Side-chain swaps in an antibody Fv against a putative zinc ribbon domain-containing protein

The target was a putative zinc ribbon domain-containing protein, or possibly one domain of it: MNQPICQSCGMPMQKEENFGTNQDGSKNLEYCQFCFQTGKFADEGITMQQKIAKNIEIAKKMGMPEEKAREMVTSTIPKLKRWQ

The starting antibody Fv was: VH: EVQLLESGGGLVQPGGSLRLSCAASGFTFSDYVMSWVRQAPGKGLEWVSSIYGRDSTTYYADSVKGRFTISRDNSKNTLYLQMNSLRAEDTAVYYCARDDFDNFFAQESSFVWGQGTTVTVSS VL: QAVLTQPASLSASPGASASLTCTLRSGIDVDFYAVYWYQQKPGSPPQYLLRYLSEFYKQQGSGVPSRFSGSKDASANAGILLISGLQSEDEADYYCMIVHNNKQVFGGGTKLTVL

The two are predicted to dock like this:
Amino acid sequence: MNQPICQSCGMPMQKEENFGTNQDGSKNLEYCQFCFQTGKFADEGITMQQKIAKNIEIAKKMGMPEEKAREMVTSTIPKLKRWQ
Amino acid sequence: EVQLLESGGGLVQPGGSLRLSCAASGFTFSDYVMSWVRQAPGKGLEWVSSIYGRDSTTYYADSVKGRFTISRDNSKNTLYLQMNSLRAEDTAVYYCARDDFDNFFAQESSFVWGQGTTVTVSS
Amino acid sequence: QAVLTQPASLSASPGASASLTCTLRSGIDVDFYAVYWYQQKPGSPPQYLLRYLSEFYKQQGSGVPSRFSGSKDASANAGILLISGLQSEDEADYYCMIVHNNKQVFGGGTKLTVL
Repeated sequence: MNQPICQSCGMPMQKEENFGTNQDGSKNLEYCQFCFQTGKFADEGITMQQKIAKNIEIAKKMGMPEEKAREMVTSTIPKLKRWQ
Repeated sequence: EVQLLESGGGLVQPGGSLRLSCAASGFTFSDYVMSWVRQAPGKGLEWVSSIYGRDSTTYYADSVKGRFTISRDNSKNTLYLQMNSLRAEDTAVYYCARDDFDNFFAQESSFVWGQGTTVTVSS
Repeated sequence: QAVLTQPASLSASPGASASLTCTLRSGIDVDFYAVYWYQQKPGSPPQYLLRYLSEFYKQQGSGVPSRFSGSKDASANAGILLISGLQSEDEADYYCMIVHNNKQVFGGGTKLTVL
């Protein structure tokens, strides 16, 4: 099964509720519910480096060792559409 | 459907060895952290060991470090636990578990549990 | 001192709510850990229920009813599993877990009785 990932944070979007919403309320196919609602990013204005730092801290809190969290996030975030 | 099936348990004398296996299906095995968790009779859950999918980094509980070795064969979708120098306190049901720490903010279940295999170390 | 402490037992009536606590050792701040919850019925393997880091970073396990929810009580330094609308099949052992220093650490478990 080909599972889309959020082009802002890298989170997999499997269920209908995982997708964000456009300004008109329709499902956004590129960004997740946590990053993108009503056509806007929840963290508008954040830099890519700030997003990377936040995502590393969240991964660590989920239980990922720091080195693994850093490796995963720094290899993933710069490739996502939002940060190009 | 994600499935984990443990095997290799049995009765062994103290000081003996056993090798447990966990056959995995229904997911891309190499993408996931795999773990062993055990439960002694009438007791709670105790984490034993974990192994990362892509670089095979391993972690062990202090109680088993030096005696147990976790490994995986990604070509066979199989997780292993080599248990040496077994002691009576290693008597437990051993569960195989899938963890998705290698997946960024996974929306799936972070733990899938097998049915368990029983290890009895007689004193 | 144990890293995670759970009360050994808890009783609640059908239809009521049960609040199961998972208290972290002094010096380990619950705000820095996702708290994982598992249910185990007699003779069966554990089953994943949910994890809770914050309202923004939480996950319900597949097929787990929405009446199971996670939260935290920062003043008590505890993770909370709330089960609303208790049913007889909710009678089980409940374990919490965090990953601390690259090791999975389980609480001792709480036996929930629905009577």

The site spanned helices and loops of the target. Met11, Phe34, Ile58, Met62 and Met72 offered hydrophobic surface, the loop from Gly63 to Pro65 lay against both antibody chains, and Lys61 and Lys68 supplied positive charge. Binder residues carry H: for the heavy chain or L: for the light, target residues have no prefix, and numbering is sequential along each chain.

All structures and outcomes here came from computation, and none was checked in the laboratory. Each variant was built on, and compared with, the best design so far, called the incumbent.

The first variant combined H:Asp55 to Thr with L:Tyr36 to Ile. The aspartate had formed a salt bridge with Lys68 while sitting near the like-charged Glu71, and the tyrosine had hydrogen-bonded to the Met62 backbone. Predicted binding was weaker. No reliable pose emerged, but threonine lacks the charge and isoleucine the hydroxyl, so either loss could have been responsible.

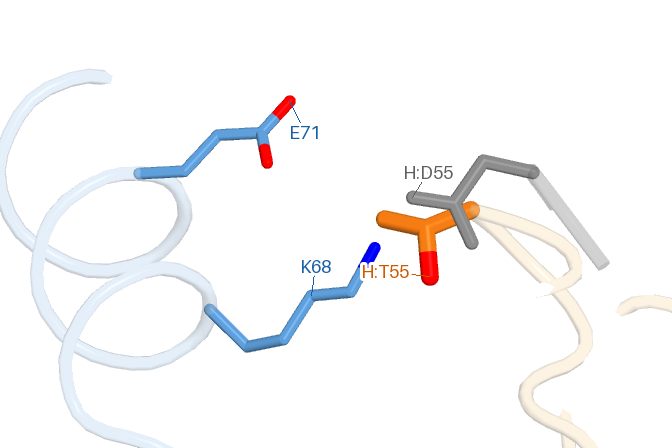
H:Asp55 to Thr is overlaid on the earlier pose, with the old side chain gray, the new one orange, and target residues Lys68 and Glu71 blue. These views use one predicted model apiece and draw its polar contacts as dashes; some don't hold up in repeat predictions, and the text doesn't count them.

L:Tyr57 to Leu changed a CDR-L2 residue that had rested against Ile58. The swap was computed to be unfavorable. The variant could not be placed with confidence, though the result suggested that a smaller hydrophobic side chain was no substitute for tyrosine here.

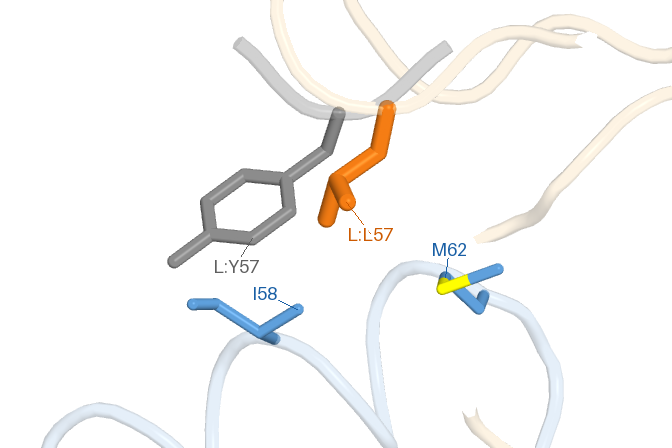
L:Tyr57 to Leu is shown beside target Ile58 and Met62.

Next, H:Tyr52 to Met came with L:Phe56 to Leu. The tyrosine had lain against Pro65 and Lys68, and the phenylalanine against Phe34. Together they weakened predicted binding. The geometry was uncertain, but exchanging flat rings for flexible chains may have cost packing at either position.

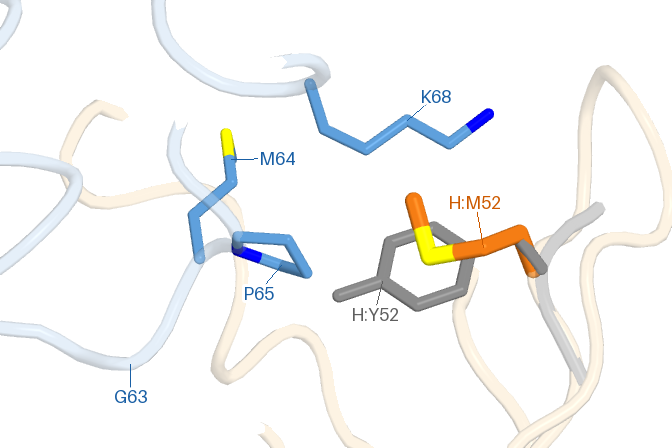
H:Tyr52 to Met is overlaid on the earlier pose near target Met64, Pro65 and Lys68.

In CDR-H3, H:Phe104 to His altered a ring that had touched Cys9, Gly10, Asn55, Met72 and Val73. Predicted binding came out weaker. There was no dependable structure to inspect, but the more polar histidine plausibly suited the nonpolar surface around Met72 less well.

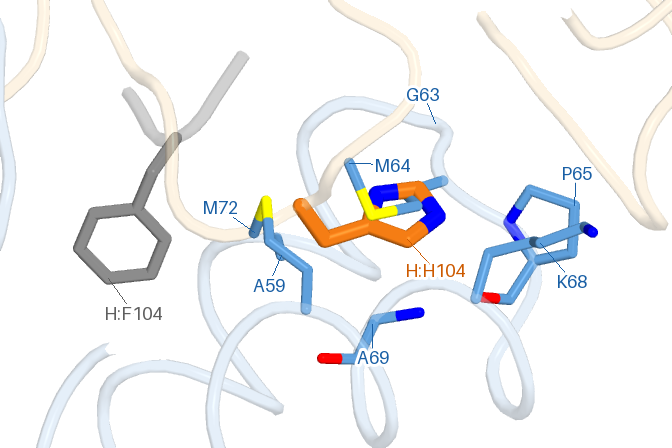
H:Phe104 to His is overlaid on the earlier pose near target Ala59, Met64 and Met72.

H:Phe104 to Pro replaced the same ring, with the same neighbors. This swap was computed to be favorable, and the variant became the incumbent. The pose shifted, and proline settled against Ala59, Met62, Met64 and Met72. Its compact nonpolar ring probably fitted among the methionines, and its restricted backbone may also have steadied the loop.

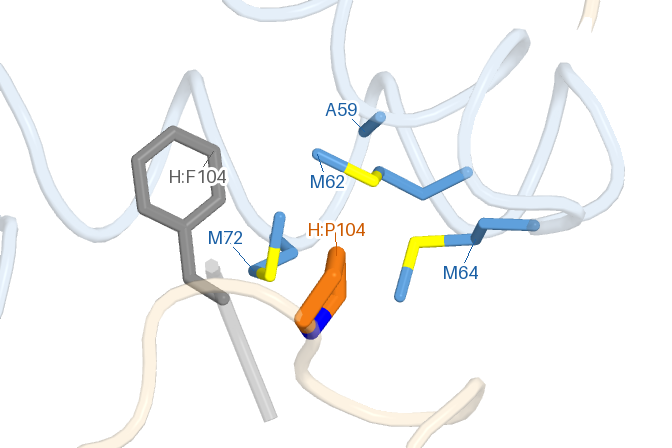
H:Phe104 to Pro is shown with target Ala59, Met62, Met64 and Met72, the old binder overlaid on the new pose.

With that proline carried forward, L:Asn102 to Leu changed a CDR-L3 residue that had leaned on Pro65. Predicted binding was far weaker. No trustworthy pose was found, so contacts could not explain the drop. Asparagine often supports tight turns, and leucine may have disturbed the loop's shape.

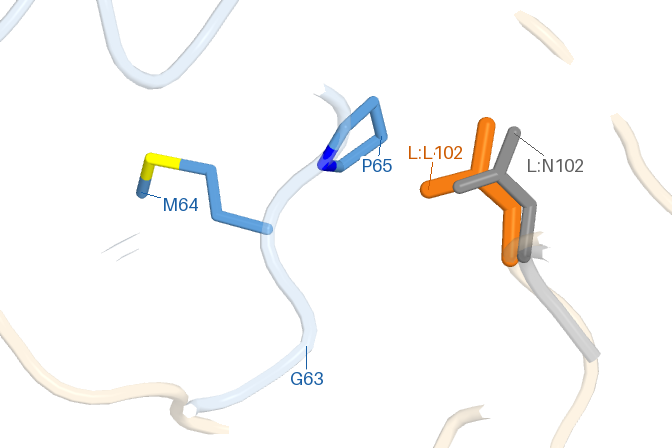
L:Asn102 to Leu is overlaid on the earlier pose beside target Gly63, Met64 and Pro65.

L:Phe56 to Tyr and L:Tyr57 to His altered adjacent rings that had met Phe34 and Ile58, respectively. The pair was computed to be strongly unfavorable. The binding geometry was unresolved, but keeping both positions aromatic was evidently not enough.

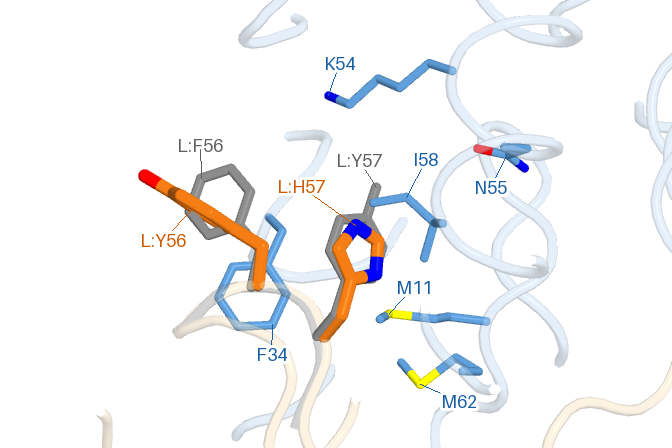
L:Phe56 to Tyr and L:Tyr57 to His are overlaid on the earlier pose near target Met11, Phe34, Ile58 and Met62.

The same partners of Phe34 and Ile58 were then changed by L:Phe56 to Leu and L:Tyr57 to Leu. Predicted binding fell steeply. Without a credible pose the cause remained open, although leucines may have covered this hydrophobic surface less fully than the rings had.

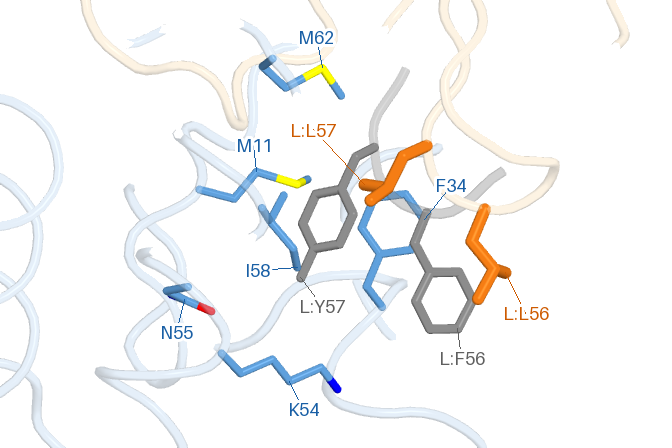
L:Phe56 to Leu and L:Tyr57 to Leu appear with target Met11, Phe34, Ile58 and Met62.

Another variant joined H:Tyr59 to Phe with L:Tyr57 to Arg. The heavy-chain tyrosine had only grazed Pro65, while the light-chain one had pressed against Ile58. The result was much weaker predicted binding, with no convincing placement. A charge beside Ile58 was a plausible cause, but the swaps were not separated.

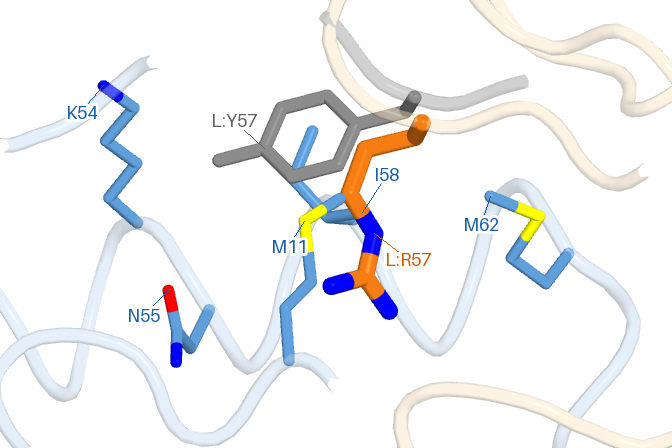
L:Tyr57 to Arg is overlaid on the earlier pose near target Lys54, Ile58 and Met62.

H:Gln107 to Phe was paired with L:Phe32 to Asp. The glutamine had made a backbone hydrogen bond to Gln14, and L:Phe32 had scarcely reached Lys61. Predicted binding was stronger, and both swaps entered the incumbent. H:Phe107 lay against Pro12, while L:Asp32 formed a salt bridge with Lys61. A ring on proline and an acid beside lysine are both good chemical matches, so either or both could have helped.

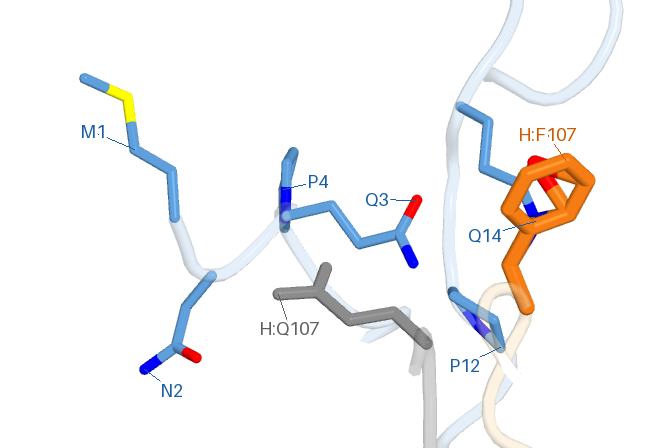
H:Gln107 to Phe is shown near target Pro4, Pro12 and Gln14.

Then came L:Tyr57 to Ile with L:Val99 to Ser. In the new incumbent the tyrosine had spanned Met11, Ile58 and Met62, and the valine had touched Gly63. The combination was computed to be highly unfavorable. Isoleucine reached only Ile58, and L:Leu53 lost its own contact with that residue. Serine stayed against Gly63 and gained a hydrogen bond to its backbone, which apparently could not offset the lost packing.

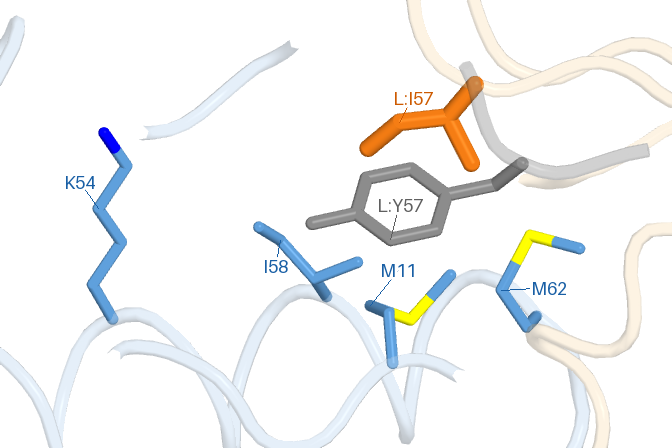
L:Tyr57 to Ile appears with target Met11, Lys54, Ile58 and Met62.

H:Asp102 to Ser and L:Tyr33 to Arg changed an aspartate that had brushed Met64 and Met72 and a tyrosine that had brushed Lys61. Predicted binding was essentially unchanged, and the incumbent stayed. The new residues made the same glancing contacts, probably too marginal for their altered charges to matter.

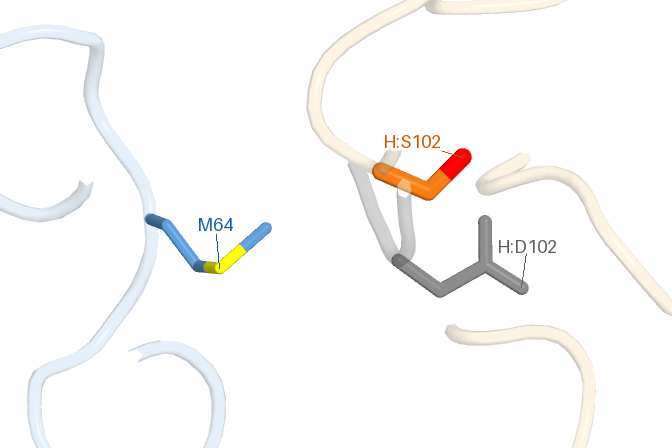
H:Asp102 to Ser is shown beside target Met64.

H:Asp55 to Lys reversed the charge that had paired with Lys68, while L:Phe56 to Tyr added a hydroxyl to the ring touching Met11 and Phe34. This variant had weaker predicted binding. The lysine bridged to Glu71 instead, and the tyrosine kept the ring's partners and added Cys9. However, H:Tyr52 lost its packing against Lys68, H:Thr57 its hydrogen bond to Lys68, and H:Tyr59 its contact with Pro65. Those losses around CDR-H2 seemed to outweigh the gains.

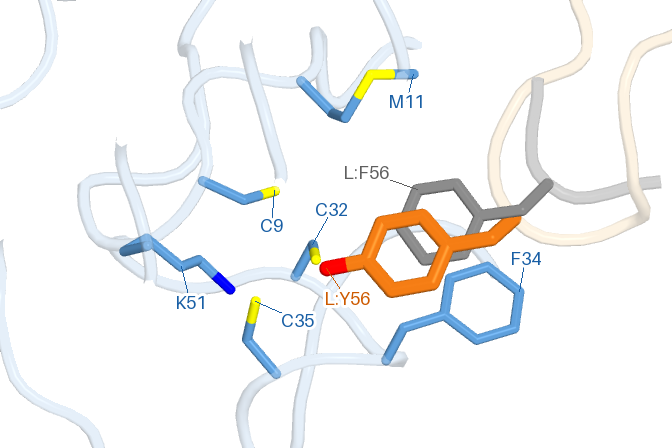
L:Phe56 to Tyr is shown near target Cys9, Met11 and Phe34.

H:Phe107 to Tyr accompanied L:Leu53 to Gln. The phenylalanine had rested on Pro12, and the leucine against Ile58, Lys61 and Met62. These swaps were computed to be unfavorable. Tyrosine lay against Met11 and Asn18 instead, and glutamine kept Lys61 and Met62 but lost Ile58. Both brought polar groups to largely nonpolar contacts, which may have been costly at either site.

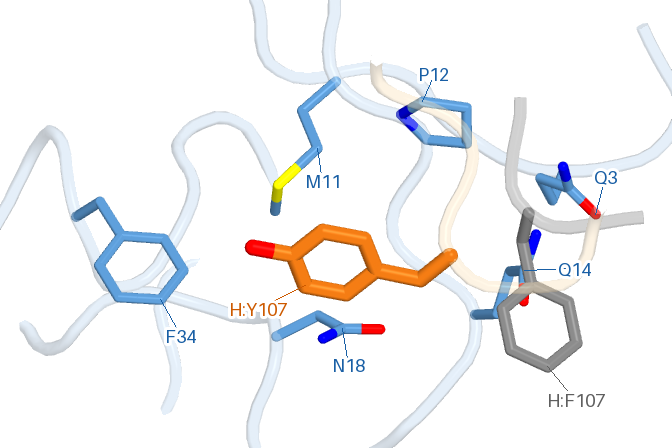
H:Phe107 to Tyr appears with target Met11, Pro12, Asn18 and Phe34.

On its own, L:Tyr33 to Ala removed the ring that had skimmed Lys61. The swap was computed to be about neutral and was not kept. Alanine also skimmed Lys61, and elsewhere the hydrogen bond from H:Thr57 to Lys68 disappeared. Neither the ring nor that bond appeared to contribute much.

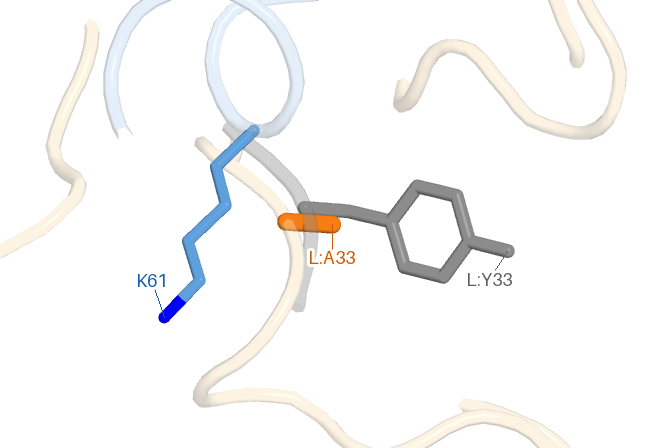
L:Tyr33 to Ala is shown beside target Lys61.

H:Tyr52 to Trp was combined with L:Phe56 to Val. The tyrosine had contacted Pro65 and Lys68, and the phenylalanine Met11 and Phe34. Predicted binding grew stronger, making this variant the incumbent. Tryptophan kept the tyrosine's partners and also reached Met64, whereas valine touched only Phe34. Broader coverage of the target loop by the indole ring was a likely reason, though neither swap was tried alone.

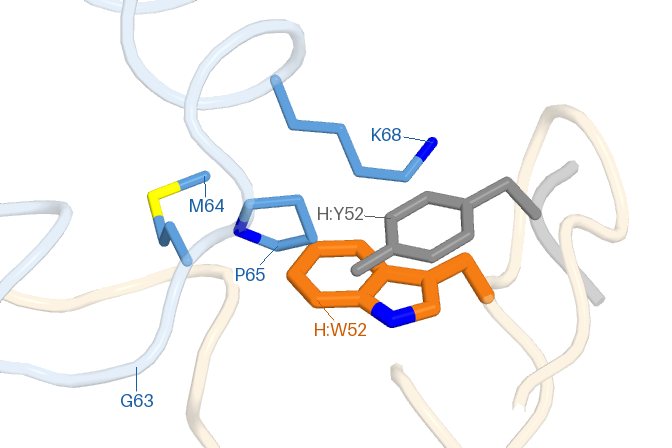
H:Tyr52 to Trp appears with target Gly63, Met64, Pro65 and Lys68.

L:Arg51 to Lys changed a framework residue that had lain against Met62. It was computed to be unfavorable. Lysine still touched Met62, but H:Phe105 lost contact with Asn55, and H:Phe107 with Phe34. Since the charge was preserved, arginine's length or flat guanidinium group may have helped to position CDR-H3.

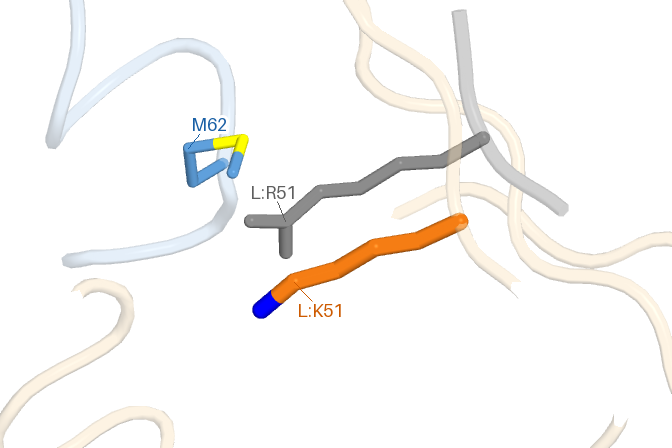
L:Arg51 to Lys is shown beside target Met62.

L:Val56 to Leu and L:Tyr57 to Asp replaced the valine on Phe34 and the ring across Met11, Ile58 and Met62. Predicted binding was far weaker. The complex could not be modelled reliably, but a short, charged aspartate would probably have paid heavily for shedding water against that hydrophobic patch. The leucine's share was unknown.

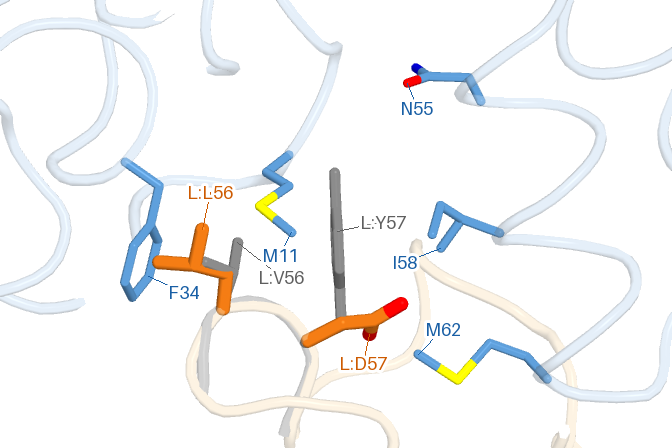
L:Val56 to Leu and L:Tyr57 to Asp are overlaid on the earlier pose near target Met11, Phe34, Ile58 and Met62.

The best design overall carried H:Tyr52 to Trp, H:Phe104 to Pro, H:Gln107 to Phe, L:Phe32 to Asp and L:Phe56 to Val. Its predicted binding was far stronger than that of the starting design, and its interface was modelled with confidence.

Its sequence was: VH: EVQLLESGGGLVQPGGSLRLSCAASGFTFSDYVMSWVRQAPGKGLEWVSSIWGRDSTTYYADSVKGRFTISRDNSKNTLYLQMNSLRAEDTAVYYCARDDFDNPFAFESSFVWGQGTTVTVSS VL: QAVLTQPASLSASPGASASLTCTLRSGIDVDDYAVYWYQQKPGSPPQYLLRYLSEVYKQQGSGVPSRFSGSKDASANAGILLISGLQSEDEADYYCMIVHNNKQVFGGGTKLTVL

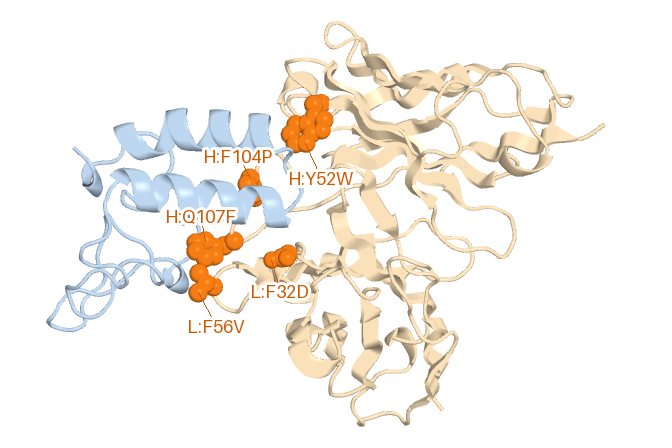
The whole final complex is shown with the target pale blue, the binder pale orange, and side chains that differ from the start as orange spheres.

Against this target, the predictions favored well-fitted nonpolar cover over Met11, Ile58, Met62, Met64 and Met72. In CDR-H3 that meant a compact proline at H:104, the only gain traced to a single swap, alongside phenylalanines at H:105 and H:107. In the light chain it meant tyrosine at L:57, with leucine at L:53 and arginine at L:51, while a small valine sufficed at L:56. Along the loop from Gly63 to Pro65, the favored design placed a large aromatic ring at H:52, valine at L:99 and asparagine at L:102.

Around that core, the predictions favored acids facing the lysines, L:Asp32 at Lys61 and H:Asp55 at Lys68, with L:Ala34 and L:Tyr36 hydrogen-bonding to the target backbone. Positions L:33 and H:102 appeared tolerant. The models disfavored histidine at H:104, lysine at L:51, leucine at L:102 and every variant that replaced L:Tyr57, although most of those last variants carried a second swap. They also argued against gaining a new polar contact at the expense of established packing.